# Mutations at the interface of a minibinder and a fatty acid-binding protein

The target was the liver-like fatty acid-binding protein of *Liolophura japonica*: MDKFVGKWEQTATENMENYLKATDVPESDIKKALELLGSGLHETIEISGNDVTITESGNTSSNQQVKKGTLGQEVDFTYHSGQTCKLLFSLEGGDLVETTKGKHTTRVVRKVDGNTMTHLLTAGNVTATRTFKKP

The starting design was a helical minibinder of 72 residues: MKTEEELEDKISLMLLNIIEPGGSFLDSVRVFVDLSDEEMEEMVRLLSKYFTKEELEEIVERWRELREEEAQ

Backbone model:
């Protein structure tokens, strides 16, 4: 549990184009998103008991996306678009798993090895990777 | 006036909103609605590294629409 806690900086991505296609992001917008993915993105993970807070941000903390949940409990979550889903955080084999179910079903497996965190993102038959390091 | 770093953070938030399931670029322009005219001029300069003149014109038009909606 404690291995996930902290602020993480994104350093690499793989196969995000196909993942975004699988989640119905328009193809013209995918090109723009890929051009921007080299920006300084950060993820902050806080865990208190079974309560998980995951915050995505740029280089400052003034503009953020926040997901909150309790391990094993589905919660309602609303994306920026207004689209709703059921959000579930769980532990699977020591990995922190984020599952969303709605119009799209997505799964994010967070794996930590030392100062490296890897997201394995899955939608349908597509798997993509986001890689983070502790600064 | 927001700093350049704070403006770049809005670009990061726009990206985060685009990569959500069902995300879209023009819907994500809403993160800019609190920018002044002067700040939007600077934002356009920052975005010019990534977008064509035509795409920037679409962004600015959408930004004006969203500001108009909030003024009502």
């Amino acid at each position: 549990m404690d291995k996930f806690v902290g602020k993480w900086e994104q350093t690499a991505t793989e196969n995000m184009e196909n993942y975004l296609k699988a989640t119905d992001v328009p193809e013209s917008d995918i090109k723009k998103a890929l051009e921007l993915l080299g920006s300084g993105l950060h993820e902050t993970i806080e865990i208190s008991g079974n309560d998980v807070t995951i915050t995505e941000s740029g280089n400052t903390s003034s503009n953020q996306q926040v997901k909150k949940g309790t391990l094993g409990q589905e919660v309602d979550f609303t994306y920026h678009s207004g689209q709703t889903c059921k959000l579930l955080f769980s532990l699977e084999g020591g990995d922190l798993v984020e599952t969303t179910k709605g119009k799209h079903t997505t799964r994010v497996v967070r794996k930590v090895d030392g100062n490296t965190m890897t997201h394995l993102l899955t939608a349908g038959n597509v798997t993509a990777t986001r890689t983070f390091k502790k600064p | 006036m927001k700093t350049e770093e704070e403006l770049e953070d809005k670009i990061s938030l726009m990206l985060l909103n685009i990569i959500e399931p069902g995300g879209s670029f023009l819907d994500s322009v809403r993160v800019f609605v609190d920018l002044s005219d002067e700040e939007m001029e600077e934002m356009v300069r920052l975005l010019s590294k990534y977008f064509t003149k035509e795409e920037l014109e679409e962004i600015v038009e959408r930004w004006r629409e969203l500001r108009e909606e909030e003024a009502q």

On one side of the site, the target's helices presented a nonpolar patch around A33, L36 and L37, bordered by D29 and K32. On the other lay strands carrying L41, E56, Q65 and Y79, and largely polar loops around T60, N63 and H80. The binder's first helix ran between these surfaces.

Nothing here was measured: the structures were predicted, and every statement about binding was inferred from them. Each candidate was made from the best design so far, called the reference, and its mutations were carried forward only if it improved on that design. Mutations always refer to the binder.

## Helix 1 against the target's strands and loops

The first candidate carried L16→I. In helix 1, leucine had packed against target L41, E56 and Q65, with a backbone hydrogen bond to Q65. The candidate was predicted to bind better and became the reference. Isoleucine lost that bond but kept the packing and reached target S57, while binder E20 gained hydrogen bonds to target Y79 and T100. A side chain branched close to the backbone may have fitted the strands better.

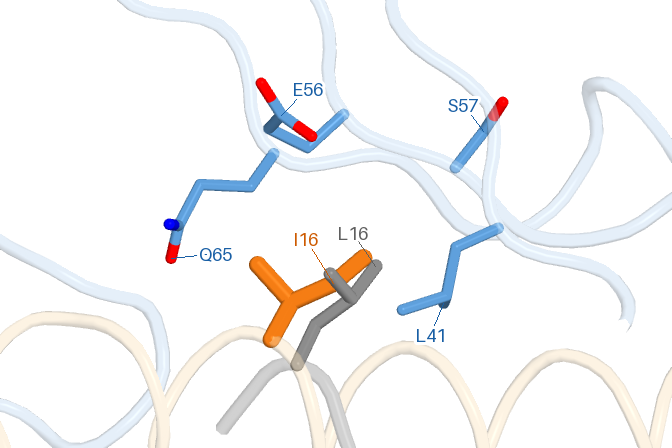
L16→I beside target L41, E56, S57 and Q65, with the old side chain gray, the new one orange and target residues blue. Each close-up shows one of several predicted models, with close polar atoms joined by dashes; the text follows the consensus of the predictions, so the two can differ.

I16→R put a long, charged residue where isoleucine had met target L41, E56, S57 and Q65. Predicted affinity was far lower. Arginine formed a salt bridge with E56, but lost L41 and S57 and lay near the target's positive K67 and R130. Repulsion and the cost of burying a charge probably outweighed the bridge.

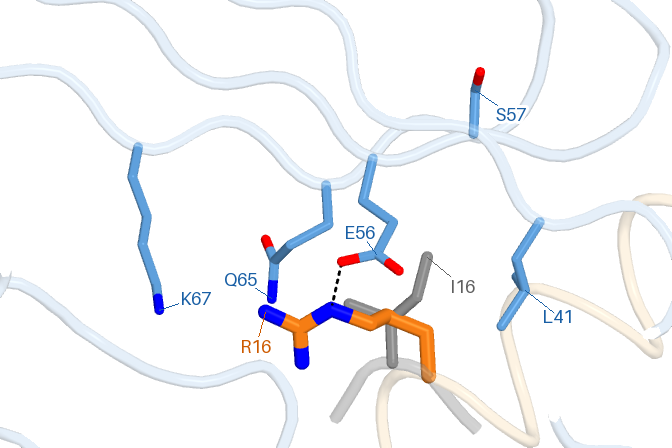
I16→R with target L41, E56, S57, Q65 and K67.

The next candidate combined E5→N, D9→L, L15→K and E55→I. Binder E5 had touched target T60, and D9 had hydrogen-bonded to the N59–T60 loop. L15 had rested on target A33, L36, L37 and L41, and E55 had formed a salt bridge with target K32. Predicted binding was weaker. The binder shifted, the loop bonds and salt bridge disappeared, and K15 left A33 and L37, bonding to target S39. Any of these losses could have contributed.

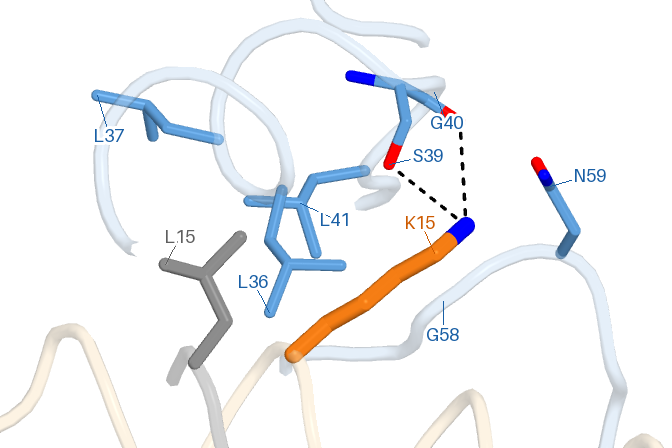
L15→K with target L36, L37, S39, G40, L41, G58 and N59.

## The turn between helices 1 and 2

I19→F, P21→F, S24→W and F25→N were tested together. I19 had contacted target L37, P21 target Y79 and Q83, and S24 target P26. F25 had covered target D29, K32, A33 and L36. The set was predicted to impair binding. Both new phenylalanines reached additional residues, but W24 and N25 only grazed the target, and binder I11 and L15 lost target L36. Uncovering the helical patch was a plausible cause, though no mutation was isolated.

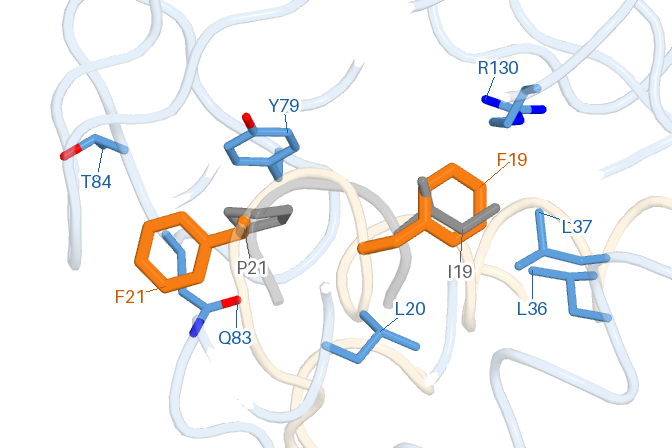
I19→F and P21→F with target L20, L36, L37, Y79, Q83 and R130.

G22→Y added a ring to a loop residue whose backbone had hydrogen-bonded to target Q83. Predicted affinity was essentially unchanged, so glycine stayed. Tyrosine packed against target T23, Q83, K103, H104 and T106, but binder I16 and N17 lost their contacts with target Q65. The gains may have been offset by these losses.

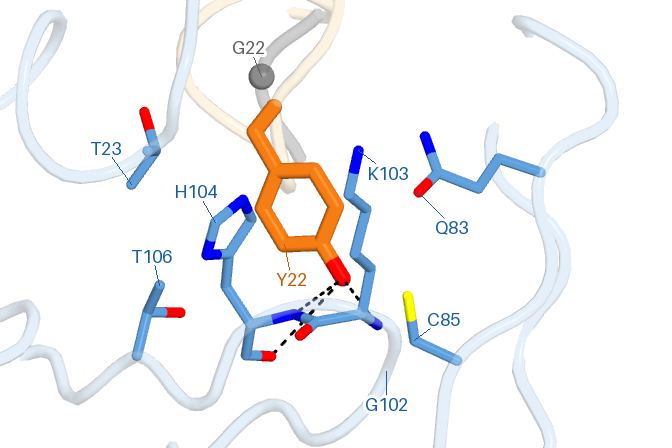
G22→Y with target T23, Q83, K103, H104 and T106.

I19→M changed the residue near the end of helix 1 that lay against target L37. This candidate was predicted to bind worse. Methionine kept L37 and added target L20, so its own contacts did not explain the result. Its flexibility may have mattered, as may the contacts lost farther along the helix, including that of binder I11 with target L36.

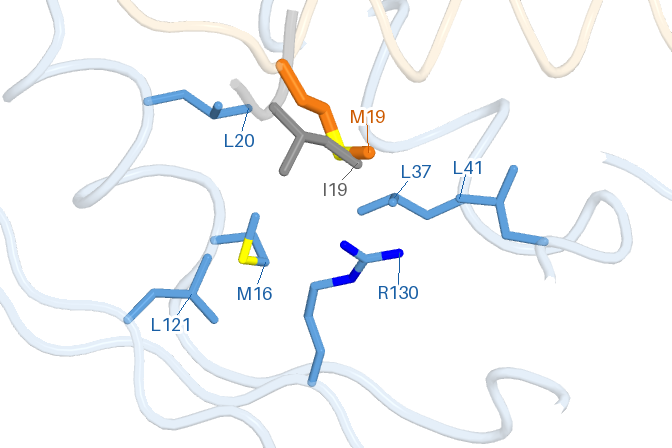
I19→M with target M16, L20, L37, L41, L121 and R130.

## The body of helix 1

S12→V replaced a serine that had only brushed target L41 and G58. Predicted binding stayed about the same. Valine packed against both residues, but this small addition of nonpolar surface apparently counted for little.

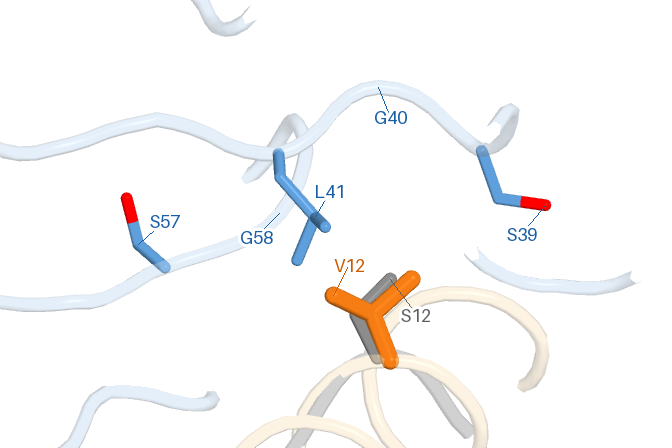
S12→V with target S39, G40, L41, S57 and G58.

E6→I altered a residue that had hydrogen-bonded to target N63 through its backbone. The mutation was predicted to make little difference. The bond survived, as it required no particular side chain, and new packing against target S62 brought no evident benefit.

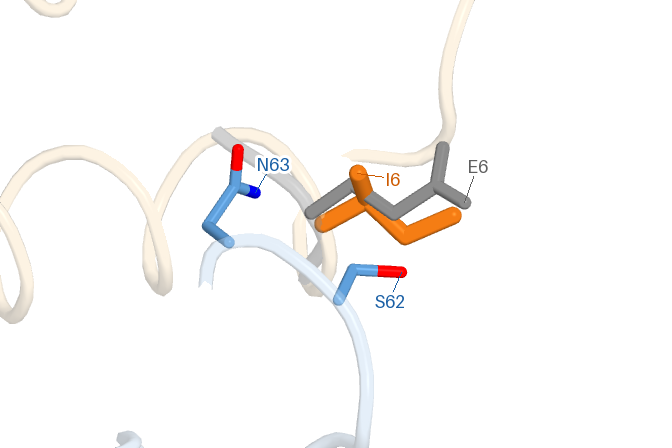
E6→I with target S62 and N63.

L13→N substituted an amide for the leucine lying across target N63, Q65 and H80. The candidate was predicted to bind much worse. Asparagine left those residues and hydrogen-bonded to target Q64, while binder E6 and K10 lost their bonds to target N63. Although this surface was polar, leucine's bulk probably helped seat the helix on it.

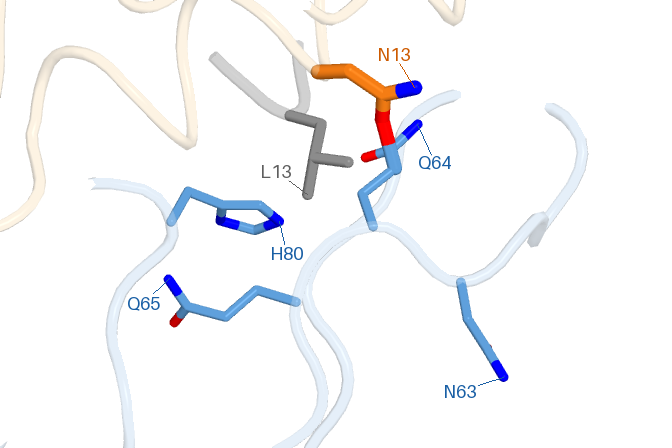
L13→N with target N63, Q64, Q65 and H80.

Another candidate joined K10→Y, L13→E, L15→V and Y50→W. K10 had hydrogen-bonded to target N63, and L13 had spanned target N63, Q65 and H80. L15 had met target A33, L36, L37 and L41, and Y50, in helix 3, had touched target L36. Predicted affinity was lower. Y10 still packed on N63 and W50 added target E35, but E13 retained only N63, and V15 lost A33 and L41. Reduced packing at 13 and 15 was a likely but unseparated cause.

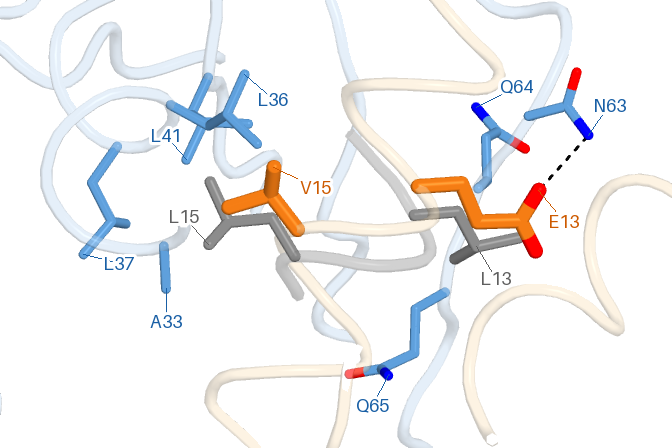
L15→V and L13→E with target A33, L36, L37, L41, N63, Q64 and Q65.

L15→Q alone changed the leucine nestled among target A33, L36, L37 and L41. Predicted binding was far weaker. Glutamine kept only L36, and its amide was probably a poor match for these nonpolar side chains. The earlier lysine and valine had also covered less of the patch, although the contacts did not explain why those combined candidates suffered less.

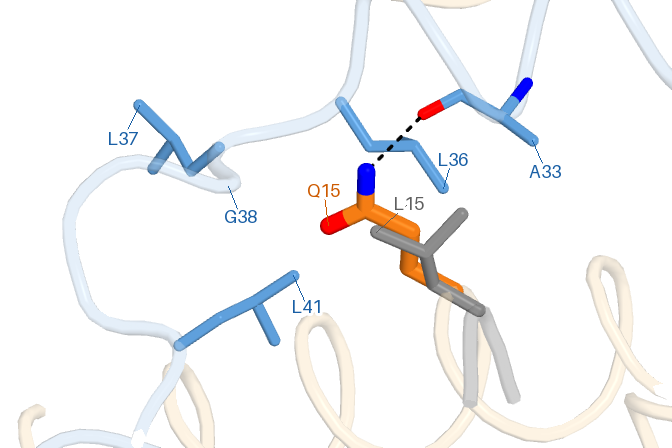
L15→Q with target A33, L36, L37, G38 and L41.

The reversion I16→L came with P21→Y, F25→N and Y50→E. I16 had lain on target L41, E56, S57 and Q65, and P21 on target Y79 and Q83. F25 and Y50 had shared target L36, with F25 also covering D29, K32 and A33. Together the mutations were predicted to impair binding severely. Y21 reached target K103, but L16 lost S57 and Q65, N25 held only D29, and E50 sat near the like-charged target E35. Stripping both rings from L36 probably added to the cost of the reversion.

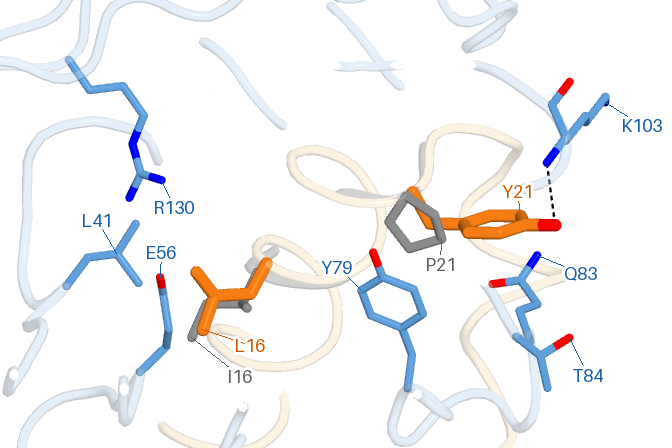
P21→Y and I16→L with target L41, E56, Y79, Q83, K103 and R130.

I16→V shortened the side chain facing target L41, E56, S57 and Q65. Predicted affinity was comparable, and isoleucine was retained. Valine touched only E56 and Q65, which suggested that isoleucine's advantage over leucine lay in the branching it shares with valine, rather than in reaching S57.

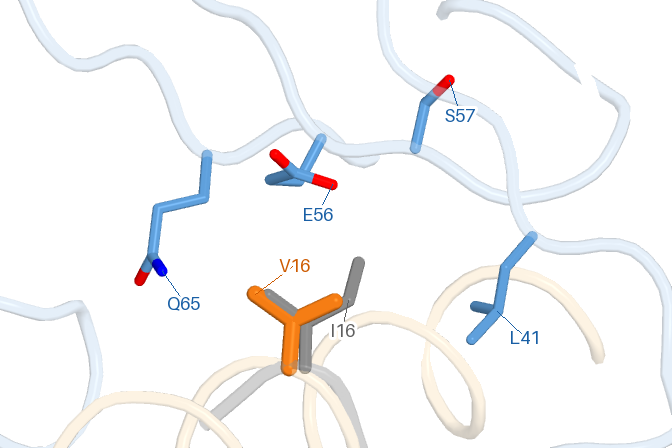
I16→V with target L41, E56, S57 and Q65.

## The rim of the interface

P21→Q replaced the proline that ended helix 1 against target Y79 and Q83. It was predicted to improve binding, and the candidate became the reference. Glutamine preserved this packing and hydrogen-bonded to target S81 and Q83, which proline's side chain could not do. These bonds may have helped, although binder N17 lost its own to target Q65, H80 and S81.

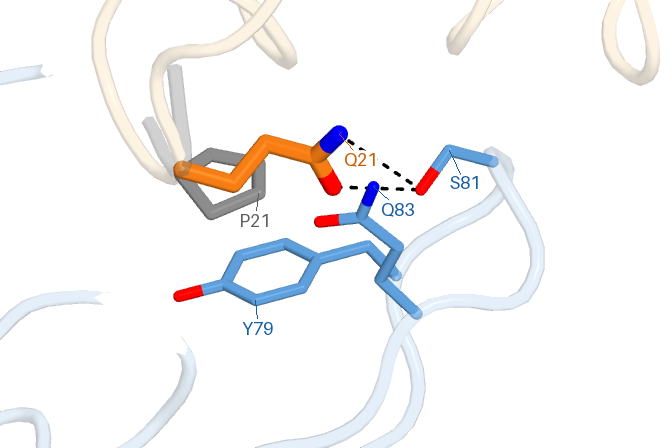
P21→Q with target Y79, S81 and Q83.

F51→Y added a hydroxyl to the loop residue resting on target K32. Predicted binding was weaker. Tyrosine still packed against K32, and the contacts offered no clear explanation.

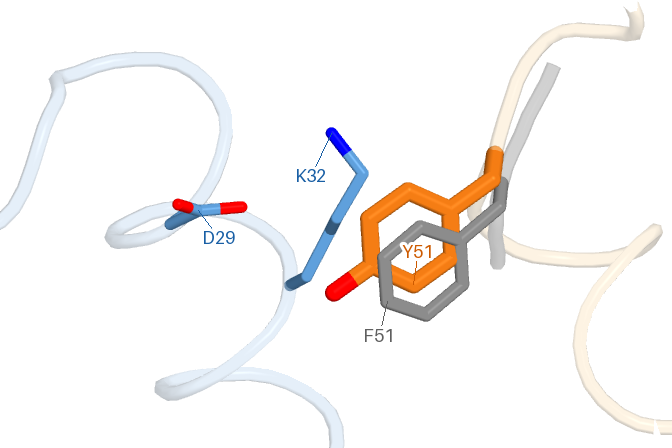
F51→Y with target D29 and K32.

K10→H, I19→L, G22→N and D27→K formed the next candidate. In this reference, K10 had hydrogen-bonded to target N63, and I19 had packed against target M16 and R130. G22 had skimmed target T23 and V25, and D27 target S81. Predicted affinity fell sharply. H10 kept the bond, L19 moved to target L37, N22 met target T23 and H104, and K27 approached target K103. Repulsion between the lysines, repacking at 19 or the loss of a flexible glycine could each have been responsible.

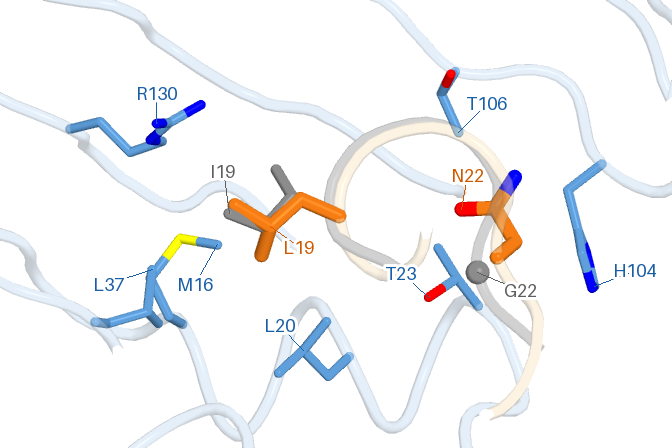
I19→L and G22→N with target M16, L20, T23, L37, H104, T106 and R130.

A further candidate combined E5→A, K10→L, D27→E and S28→H. E5 had packed against target T60, K10 had bonded to target N63, and D27 and S28 had made glancing contact with target S81. The candidate was predicted to bind better, and all its mutations were kept. L10 packed against N63 without the hydrogen bond, the other new residues scarcely met the target, and binder N17 regained its bond to target Q65. Alanine and leucine may have steadied helix 1, but no single mutation could be credited.

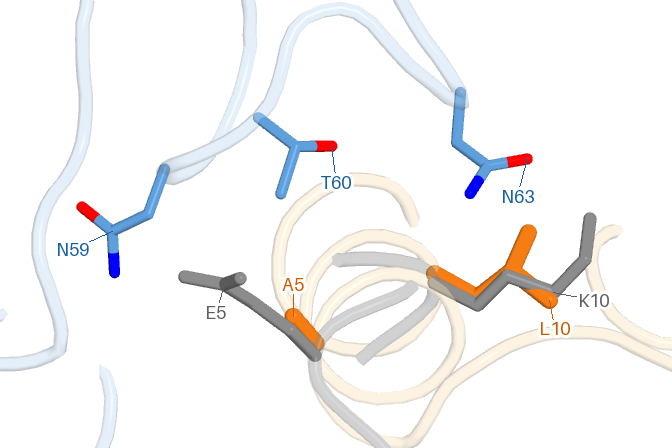
K10→L and E5→A with target N59, T60 and N63.

## The resulting complex

This candidate was the best overall and was predicted to bind far better than the starting design, with a confidently modelled interface. It carried E5→A, K10→L, L16→I, P21→Q, D27→E and S28→H.

Its sequence was: MKTEAELEDLISLMLINIIEQGGSFLEHVRVFVDLSDEEMEEMVRLLSKYFTKEELEEIVERWRELREEEAQ

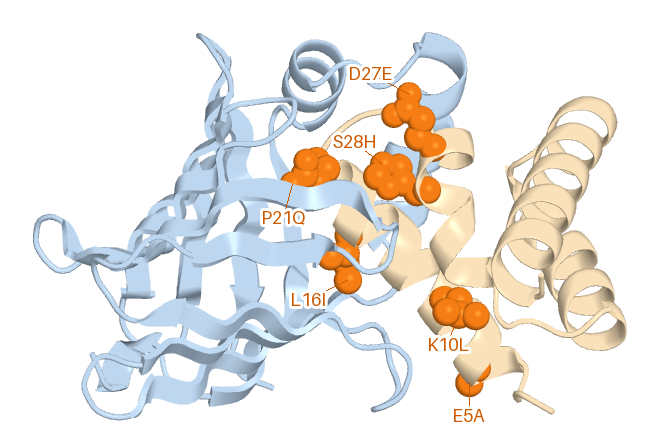
The final complex, with the target pale blue, the binder pale orange and side chains that differ from the start as orange spheres.

## What the target wants from a binder

The predictions favored a nonpolar face on helix 1: leucine at 13 against target Q65 and H80, leucine at 15 on target A33, L36 and L37, and isoleucine or valine at 16 against the strands. Isoleucine was preferred to methionine at 19, and phenylalanine to tyrosine at 51. Glutamine was favored over proline at 21, beside target Y79 and Q83, although its hydrogen bonds did not persist in the final model.

Less direct evidence, from combined mutations, supported keeping rings at 25 and 50 over target L36, D9 on the target's T60 loop, and E55 opposite target K32. Extra packing at 6, 12 or 22 brought no predicted gain. The clearest things to avoid were small or flexible polar residues in place of the leucines at 13 and 15, and arginine at 16, near target K67 and R130.